Designing an antibody against a YlxR domain-containing protein

Target, possibly one domain of the protein: MDPVRTCIGCRSRAPRSSLLRVVAQQSRVLADTSAVLPGRGAWLHPTLECLRLAQRRRAFGRALRVTGELDTSDLENRLNG

Starting antibody Fv: VH: QVQLQQSGAELARPGASVKLSCKASGYTFTDYFINWVKQRTGQGLEWIGEIYPQEGSTYYNEKFKGKATLTADKSSSTAYMQLSSLTSEDSAVYFCTRDPFDDDDDDDDKDYWGQGTLVTVSA VL: QAVVTQESALTTSPGETVTLTCRSSTGAGSKYKPINWVQEKPDHLFTGLIGGTTNRAPGVPARFSGSLIGDKAALTITGAQTEDEAIYFCALLTVVGTVFGGGTKLTVL

A model of the two together, with the target as the first chain:
Amino acid sequence: MDPVRTCIGCRSRAPRSSLLRVVAQQSRVLADTSAVLPGRGAWLHPTLECLRLAQRRRAFGRALRVTGELDTSDLENRLNG
Amino acid sequence: QVQLQQSGAELARPGASVKLSCKASGYTFTDYFINWVKQRTGQGLEWIGEIYPQEGSTYYNEKFKGKATLTADKSSSTAYMQLSSLTSEDSAVYFCTRDPFDDDDDDDDKDYWGQGTLVTVSA
Amino acid sequence: QAVVTQESALTTSPGETVTLTCRSSTGAGSKYKPINWVQEKPDHLFTGLIGGTTNRAPGVPARFSGSLIGDKAALTITGAQTEDEAIYFCALLTVVGTVFGGGTKLTVL
């Protein structure tokens, strides 16, 4: 049974296997493809559209419980490639 | 009980401005985005824009930039929309809505809608 | 800019199953493009029904369900009731804002 999580971009529920875990480290948002990095995580569809929805809605800082600016450029580069 | 109580009907002349209010209760006002929506008879619904009351940050539908200005007063849990330079095209019912998105919690997913404010612009 | 299209009107009868659809020019209802459904009853009474394409809101009767059918989002009312006569709007969330469909007037006779 694949657990269900909510994408912080589009707010749709989806199987965990279809989502990318992300974590905040040192004011950066990192992809955690193996779901092994420490700290609070959030889940995101691996698409530019969901990334941009999350950026517009301040979802990364709110879901990851981090104040201040977060650098999402690593995610953006990953999802462009 | 989440409630969005909107101000009463407005009658205005072309060229004037009106400021509509939307008082929120039953939840933490600063945690949720407030949207504004326009409904003209026979034209369906148009999204005007959103405000995040925690920060006062706004994002507008391009069509409504310069027409609508969104603000929020955290101390009174009230969102406002000012419509400027009114024309007959602005005659409509205007709604405030609260997005279902909260911070990181999962499944309390419901839009809440105010009762609407009728704006009538007549010469 | 996305255009969201709905049936203009549908007629059903109490006890019947009816399905309303919502299609956007950019692929409404895909797993990455969520569709919300709202119900409008007389005197501008709006009630949110479905979020995230499939997630029924708290307090919404179980006869309402959201799904994807091909390239369309669907709202299905299983066992329609006379009080379900209303206008139903779908809304597509995009990075530049929300786009509403034109609304479907459901008549229950």
């Amino acid at each position: 049974m694949d657990p269900v999580r909510t994408c912080i971009g589009c707010r749709s529920r989806a199987p965990r296997s279809s989502l990318l875990r992300v974590v905040a480290q040192q004011s950066r948002v990192l992809a955690d493809t193996s779901a092994v990095l420490p700290g609070r995580g959030a889940w995101l569809h691996p698409t530019l559209e969901c990334l941009r929805l999350a950026q517009r809605r301040r979802a990364f800082g709110r879901a990851l419980r981090v104040t201040g600016e977060l650098d999402t450029s690593d995610l953006e580069n990953r999802l462009n490639g | 009980q989440v409630q969005l109580q909107q101000s009463g009907a407005e009658l205005a002349r072309p060229g004037a401005s009106v400021k509509l209010s939307c008082k929120a209760s039953g939840y933490t006002f600063t945690d949720y985005f407030i949207n504004w929506v326009k409904q003209r008879t026979g034209q369906g619904l148009e999204w005007i824009g959103e405000i995040y009351p925690q920060e006062g940050s706004t994002y507008y539908n391009e069509k409504f930039k310069g027409k609508a200005t969104l603000t929020a007063d955290k101390s009174s849990s009230t969102a406002y929309m000012q419509l400027s330079s009114l024309t007959s095209e602005d005659s409509a019912v205007y709604f405030c809505t609260r997005d279902p998105f909260d911070d990181d919690d999962d499944d309390d997913d419901k839009d809440y809608w105010g009762q609407g404010t009728l704006v009538t612009v007549s010469a | 800019q996305a255009v969201v299209t709905q049936e203009s009107a549908l007629t059903t009868s109490p006890g019947e199953t009816v399905t309303l659809t919502c299609r956007s020019s950019t692929g409404a209802g895909s797993k990455y493009k969520p569709i919300n459904w709202v119900q409008e009853k007389p005197d501008h009474l709006f009630t949110g029904l479905i979020g995230g394409t499939t997630n029924r809101a708290p307090g919404v009767p179980a006869r309402f369900s959201g799904s994807l059918i091909g390239d369309k989002a669907a709202l299905t009312i299983t066992g329609a009731q006379t009080e379900d006569e209303a206008i139903y709007f779908c809304a597509l969330l995009t990075v530049v804002g929300t786009v509403f469909g034109g609304g479907t007037k459901l008549t229950v006779l």

The site is rich in arginine. At the outset, the heavy chain meets target Arg13, Arg56, Arg57, Arg58 and Arg62, while the light chain reaches Cys10, Arg13, His45, Thr47 and the helix spanning Glu49 to Arg56. Antibody residues are marked heavy or light and numbered sequentially along each chain; all others belong to the target. Every structure and every effect of a substitution here is computed, not measured.

1. Problem: Heavy Asp31 makes a backbone hydrogen bond to Arg62, and heavy Asp104 has no steady contact. What follows from heavy p.Asp31Ser with p.Asp104Ser? Solution: Predicted affinity decreases, and no reliable pose emerges. Losing negative charge may weaken attraction to this basic surface, but neither substitution is tested alone.

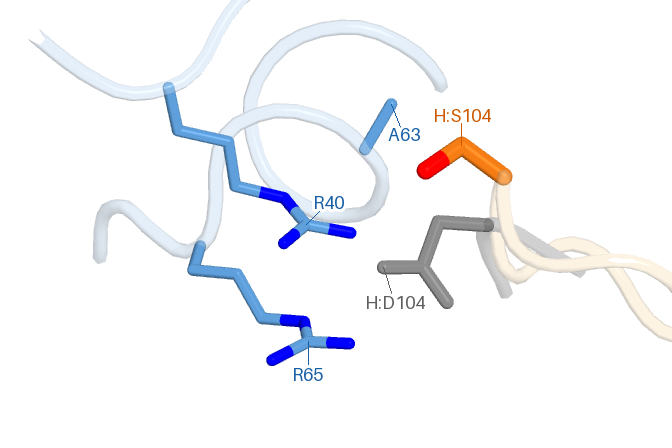
Heavy p.Asp104Ser overlaid on the earlier pose near Arg40, Ala63 and Arg65, with the old side chain gray, the new orange and target residues blue. Here and below, any dashes link polar atoms that lie close in one sampled model; the text counts only contacts that most of the models share.

2. Problem: Light Asn55, in CDR-L2, rests against Arg13. Does light p.Asn55Glu suit that neighbor? Solution: Predicted binding is weaker, and the antibody's placement becomes uncertain. An acid beside arginine looks attractive, and the contacts leave this result unexplained.

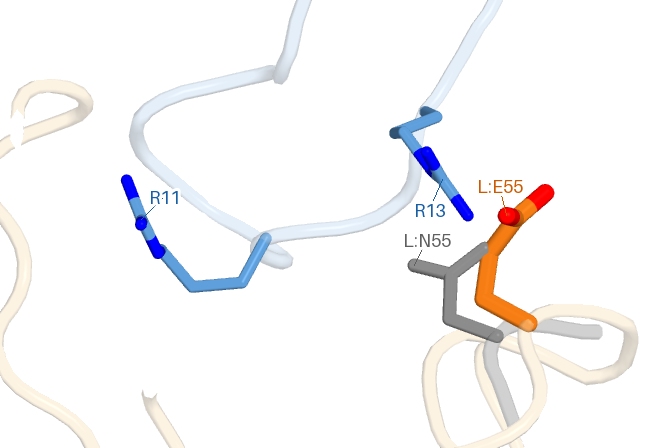
Light p.Asn55Glu overlaid on the earlier pose near Arg11 and Arg13.

3. Problem: Heavy Phe101, in CDR-H3, lies against Arg62. What does heavy p.Phe101Met do? Solution: It is predicted to be tolerated, without displacing the running best. Methionine only grazes Arg62, but a new salt bridge from heavy Asp102 to Arg57 may compensate.

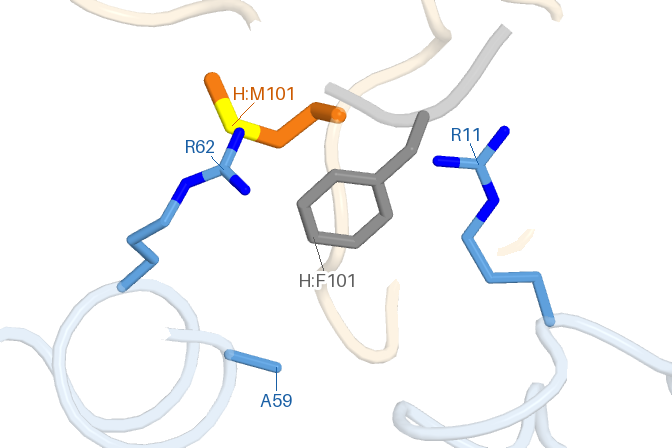
Heavy p.Phe101Met with Arg11, Ala59 and Arg62.

4. Problem: Heavy Asp99 pairs with Arg57, and light Thr94 makes a backbone hydrogen bond to Arg56. How does heavy p.Asp99Pro with light p.Thr94Val fare? Solution: Predicted affinity is lower, with no dependable pose. Proline cannot form the salt bridge and restricts the backbone, although valine may share responsibility.

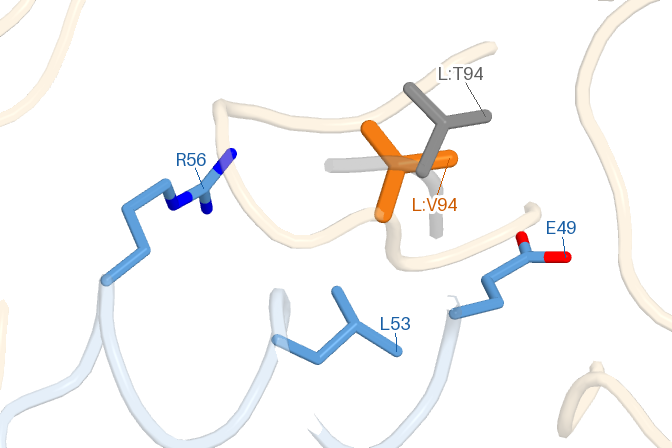
Light p.Thr94Val overlaid on the earlier pose near Glu49, Leu53 and Arg56.

5. Problem: Light Asn55 contacts Arg13. What about an aromatic ring there, light p.Asn55Tyr? Solution: Predicted affinity is essentially unchanged, so the running best stands. Tyrosine lies against Val4 and Arg13, and the pose shifts. The heavy chain gains contacts with Thr6 and Arg11 while losing some with Arg62, apparently an even trade.

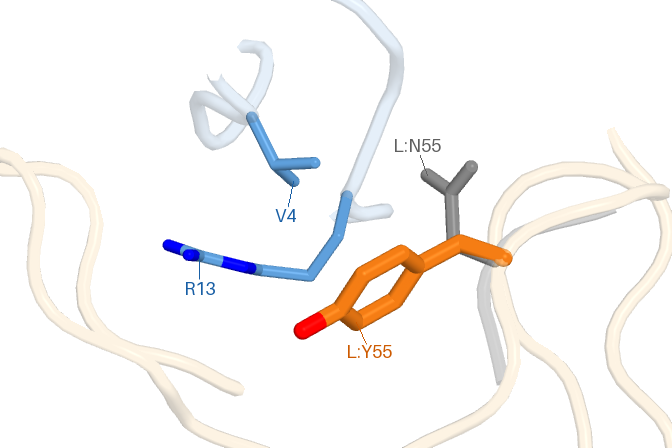
Light p.Asn55Tyr with Val4 and Arg13, the old binder overlaid on the new pose.

6. Problem: Heavy Tyr52 leans on Arg62, and light Tyr32 on His45 and Thr47. What happens with heavy p.Tyr52Glu and light p.Tyr32Lys? Solution: The pair is predicted to be damaging and leaves the pose unresolved. Two aromatic packing surfaces disappear, and lysine brings positive charge toward a basic target; either could matter.

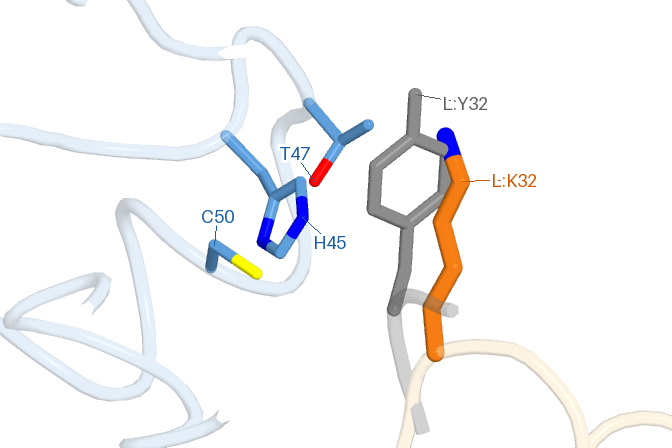
Light p.Tyr32Lys with His45, Thr47 and Cys50.

7. Problem: Light Pro34 touches Cys10, and the light Thr94 backbone bonds to Arg56. What comes of light p.Pro34Trp with p.Thr94Tyr? Solution: Predicted affinity decreases, and the complex cannot be modelled confidently. One or both large rings may crowd the interface.

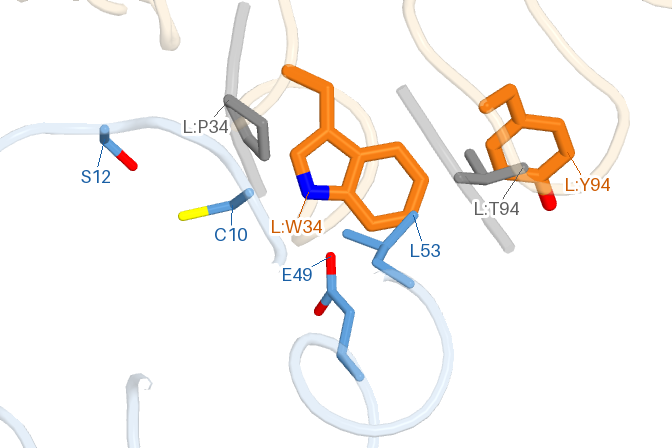
Light p.Pro34Trp and p.Thr94Tyr with Cys10, Ser12, Glu49 and Leu53.

8. Problem: Heavy Phe33, in CDR-H1, sits against Arg57 and Arg62. How does heavy p.Phe33Tyr compare? Solution: Predicted binding is weaker, without a trustworthy pose. Only a hydroxyl is added, so this spot may lack room or a bonding partner for it.

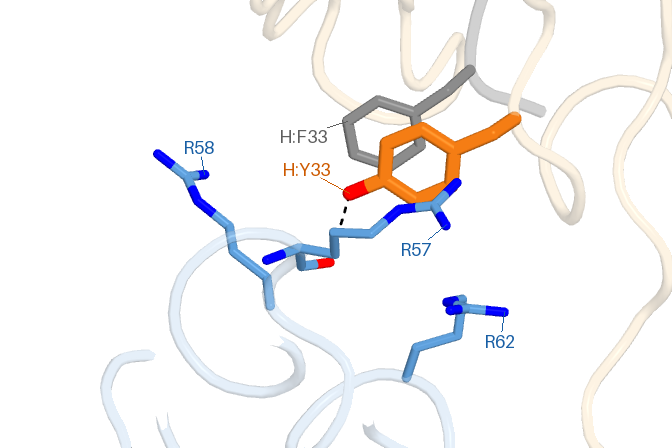
Heavy p.Phe33Tyr with Arg57, Arg58 and Arg62.

9. Problem: Heavy Asp102, in CDR-H3, only brushes Arg62. What is the effect of heavy p.Asp102Val? Solution: Predicted affinity increases, and this becomes the running best. Valine lightly touches Ile8, Arg11 and Ala63, while heavy Phe33 gains packing against Arg58. A small nonpolar group probably suits these surroundings better than an unpaired carboxylate, which is costly to strip of water.

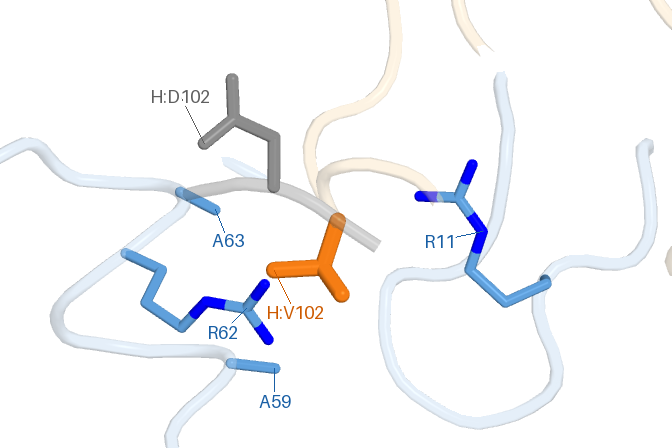
Heavy p.Asp102Val with Arg11, Ala59, Arg62 and Ala63, the old binder overlaid on the new pose.

10. Problem: Heavy Glu55 pairs with and lies along Arg58, which heavy Ser57 hydrogen-bonds. Heavy Asp103 bridges Arg40 and Arg65 and touches Ala63. What do heavy p.Glu55Asp, p.Ser57Val and p.Asp103Ser do together? Solution: Predicted affinity is higher, and all three carry forward. Heavy Asp55 keeps the salt bridge, while heavy Val57 and Ser103 make only glancing contact. Heavy Asp99 gains Arg11, heavy Phe101 gains Ala59, and heavy Asp104 bonds to Thr6. CDR-H3 may be seated better, though no single substitution can be credited.

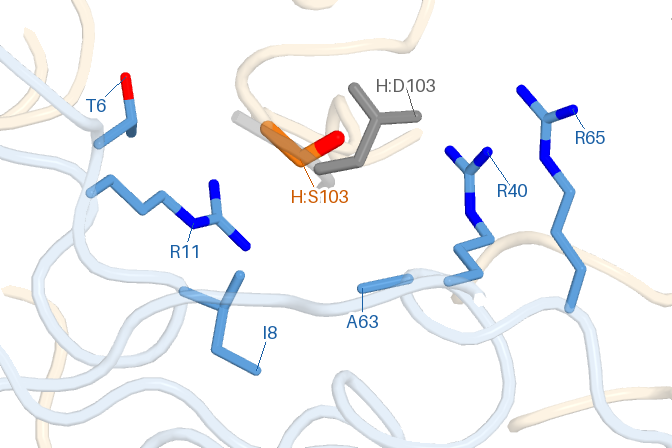
Heavy p.Asp103Ser with Thr6, Arg40, Ala63 and Arg65.

11. Problem: Heavy Phe33 now contacts Arg57 and Arg58, while light Lys33 skims Glu49. What follows from heavy p.Phe33Ile with light p.Lys33Met? Solution: Predicted affinity falls. Isoleucine retains only Arg57, and methionine finds no steady partner. A flat ring may cover two arginines better than a branched chain, although losing lysine could contribute.

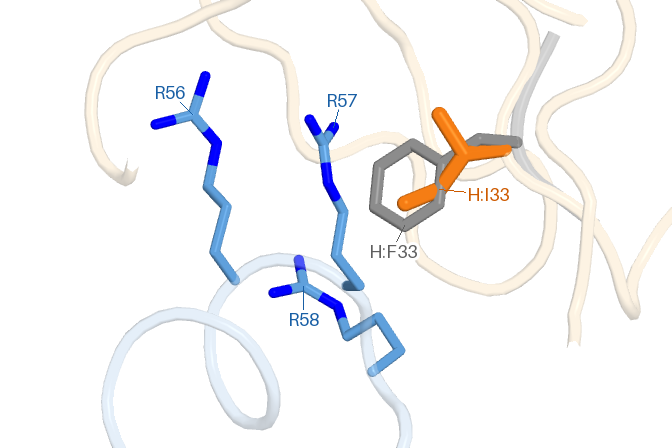
Heavy p.Phe33Ile with Arg56, Arg57 and Arg58.

12. Problem: Heavy Asp31 touches Arg62, and the backbones of heavy Asp31 and Pro100 bond to Arg62 and Arg11, respectively. How does heavy p.Asp31Asn with p.Pro100Gly fare? Solution: Predicted binding is much stronger, and both join the running best. Asparagine keeps the backbone bond, while glycine just brushes Arg11 and Arg62. Heavy Gln54 reaches Thr67, and heavy Asp99 releases Arg11. Glycine may let CDR-H3 settle, but these contacts hardly explain so large a gain, and the substitutions are not separated.

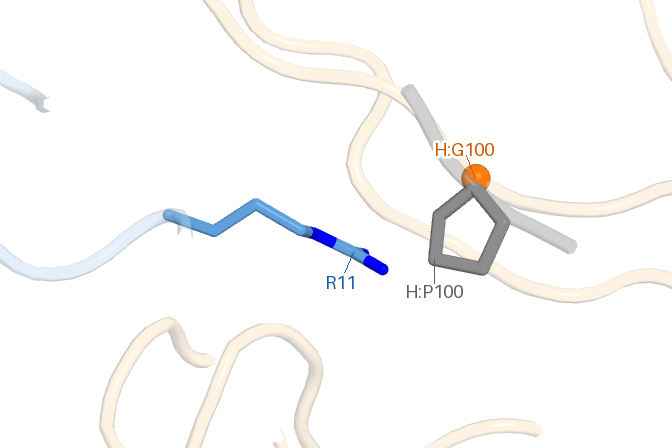
Heavy p.Pro100Gly with Arg11.

13. Problem: In CDR-L3, light Leu93 grazes Arg11 and Leu53, while light Val96 and Gly97 graze Arg56. What results from light p.Leu93Glu, p.Val96Ser and p.Gly97Val? Solution: Together they are predicted to be damaging. Glutamate bridges Arg11 and Arg57, the other two still skim Arg56, and heavy Gln54 loses Thr67. The new salt bridges may not repay the cost of burying a charge or reshaping the loop.

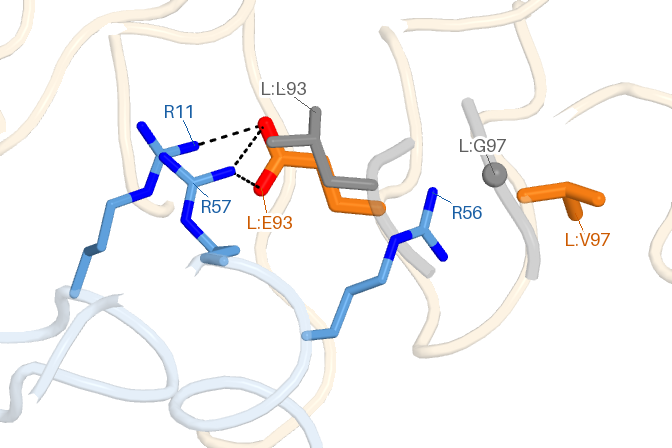
Light p.Leu93Glu and p.Gly97Val with Arg11, Arg56 and Arg57.

14. Problem: Light Pro34, in CDR-L1, now nestles against Cys10 and Leu53. What does light p.Pro34Gly do? Solution: Predicted affinity is lower. Glycine scarcely reaches Cys10 and loses Leu53. Proline probably supplies both a compact nonpolar surface and useful loop rigidity.

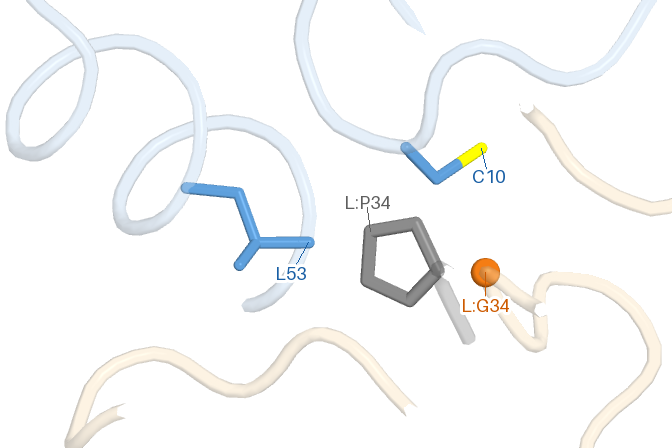
Light p.Pro34Gly with Cys10 and Leu53.

15. Problem: Light Val95 contacts Arg52 and Leu53 and makes a backbone bond to Arg56, which light Gly97 brushes. What happens with light p.Val95Pro and p.Gly97Val? Solution: Predicted binding weakens. Proline keeps the packing, and the backbone bond passes to light Val97. Heavy Tyr52 and Asp99 both lose Arg62, suggesting that changes in CDR-L3 disturb the heavy chain's fit.

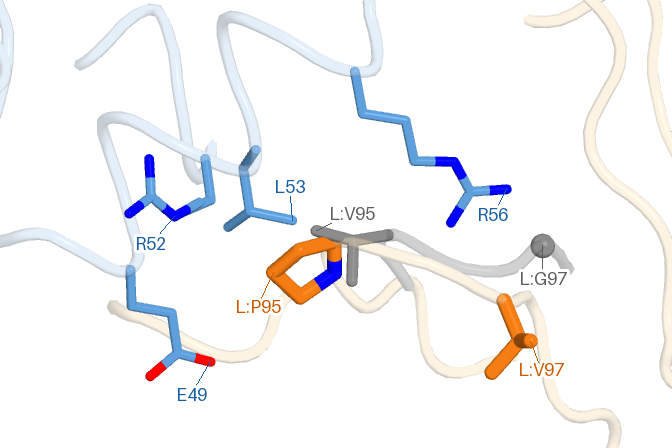
Light p.Val95Pro and p.Gly97Val with Glu49, Arg52, Leu53 and Arg56.

16. Problem: Heavy Asp99 bridges Arg57 and Arg62, heavy Phe101 covers Ala59, Arg62 and Ala63, and heavy Ser103 skims Ile8 and Ala63. What comes of heavy p.Asp99Glu, p.Phe101Pro and p.Ser103Asp? Solution: Predicted affinity decreases sharply. Glutamate keeps both bridges and aspartate pairs with Arg40 and Arg65, but proline only grazes Arg11 and Arg62. Lost ring packing is a plausible, though unisolated, cause.

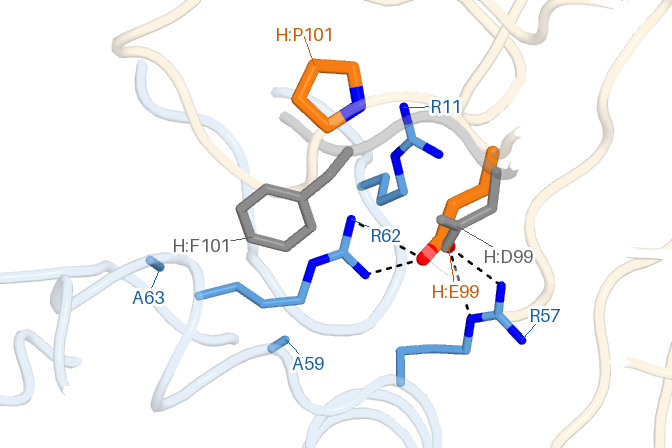
Heavy p.Asp99Glu and p.Phe101Pro with Arg57, Ala59, Arg62 and Ala63.

17. Problem: Heavy Tyr52 lies against Arg58 and Arg62, heavy Asp99 pairs with Arg57 and Arg62, and heavy Asp104 touches Arg5 and hydrogen-bonds Thr6. How do heavy p.Tyr52Phe, p.Asp99Thr and p.Asp104Pro fare? Solution: Predicted affinity is lower. Phenylalanine preserves the packing, but threonine forms no salt bridges, and proline rests on Ala42 and Ala63 instead. The missing polar bonds probably contribute.

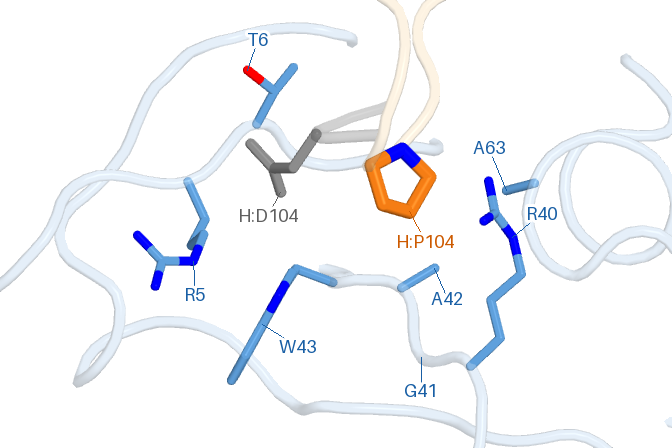
Heavy p.Asp104Pro with Arg5, Thr6, Ala42 and Ala63.

18. Problem: The backbones of heavy Asn31 and light Val95 bond to Arg62 and Arg56, respectively, and the valine touches Arg52 and Leu53. What follows from heavy p.Asn31Asp with light p.Val95Pro? Solution: Predicted binding is far weaker. Both positions keep their contacts, which therefore offer no explanation. Light Pro95 also accompanied the decline in round 15, but is never tested alone.

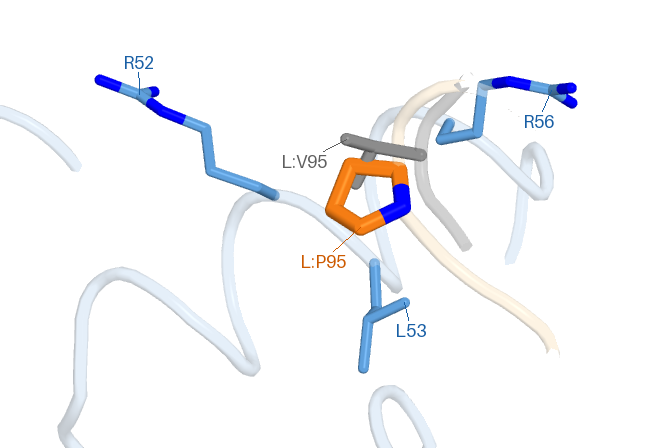
Light p.Val95Pro with Arg52, Leu53 and Arg56.

The overall best comes from round 12, with a confidently modelled interface and much higher predicted affinity than the start. It carries heavy p.Asp31Asn, p.Glu55Asp, p.Ser57Val, p.Pro100Gly, p.Asp102Val and p.Asp103Ser, with the light chain unchanged.

Final sequence: VH: QVQLQQSGAELARPGASVKLSCKASGYTFTNYFINWVKQRTGQGLEWIGEIYPQDGVTYYNEKFKGKATLTADKSSSTAYMQLSSLTSEDSAVYFCTRDGFVSDDDDDDKDYWGQGTLVTVSA VL: QAVVTQESALTTSPGETVTLTCRSSTGAGSKYKPINWVQEKPDHLFTGLIGGTTNRAPGVPARFSGSLIGDKAALTITGAQTEDEAIYFCALLTVVGTVFGGGTKLTVL

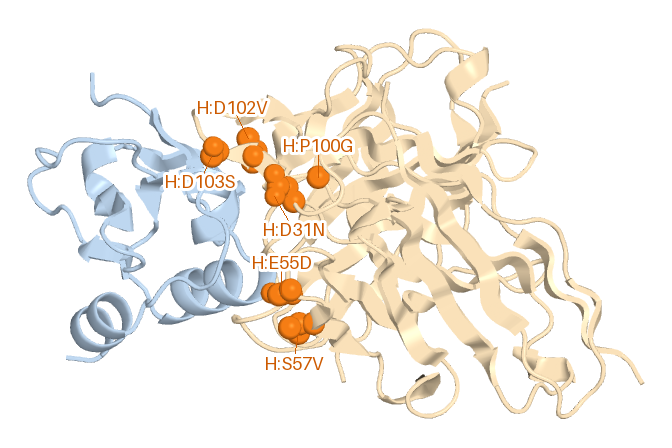
The final complex, with the target pale blue, the binder pale orange and side chains differing from the start as orange spheres.

For this target, the predictions favor well-placed acids combined with close packing. Heavy Glu50 and Asp55 pair with Arg56 and Arg58, and heavy Asp99 with Arg57 and Arg62. Heavy Asp105, Asp106 and Asp109 meet Arg40, Arg65 and Arg11, while heavy Asp104 bonds to Thr6. Aromatic rings at heavy 33, 52, 59 and 101 cover the arginine-rich stretch from Arg56 to Ala63. Compact nonpolar residues suit heavy 102, beside Arg11, and light 34 and 95, beside Leu53. Heavy Asn31 and Gly100 are favored as a pair.

The predictions disfavor tyrosine at heavy 33, glycine at light 34 and glutamate at light 55. Less certainly, they argue against removing the acid at heavy 99, crowding light 34 and 94, or placing proline at light 95 or heavy 101. Even on this basic surface, an extra salt bridge does not assure stronger predicted binding.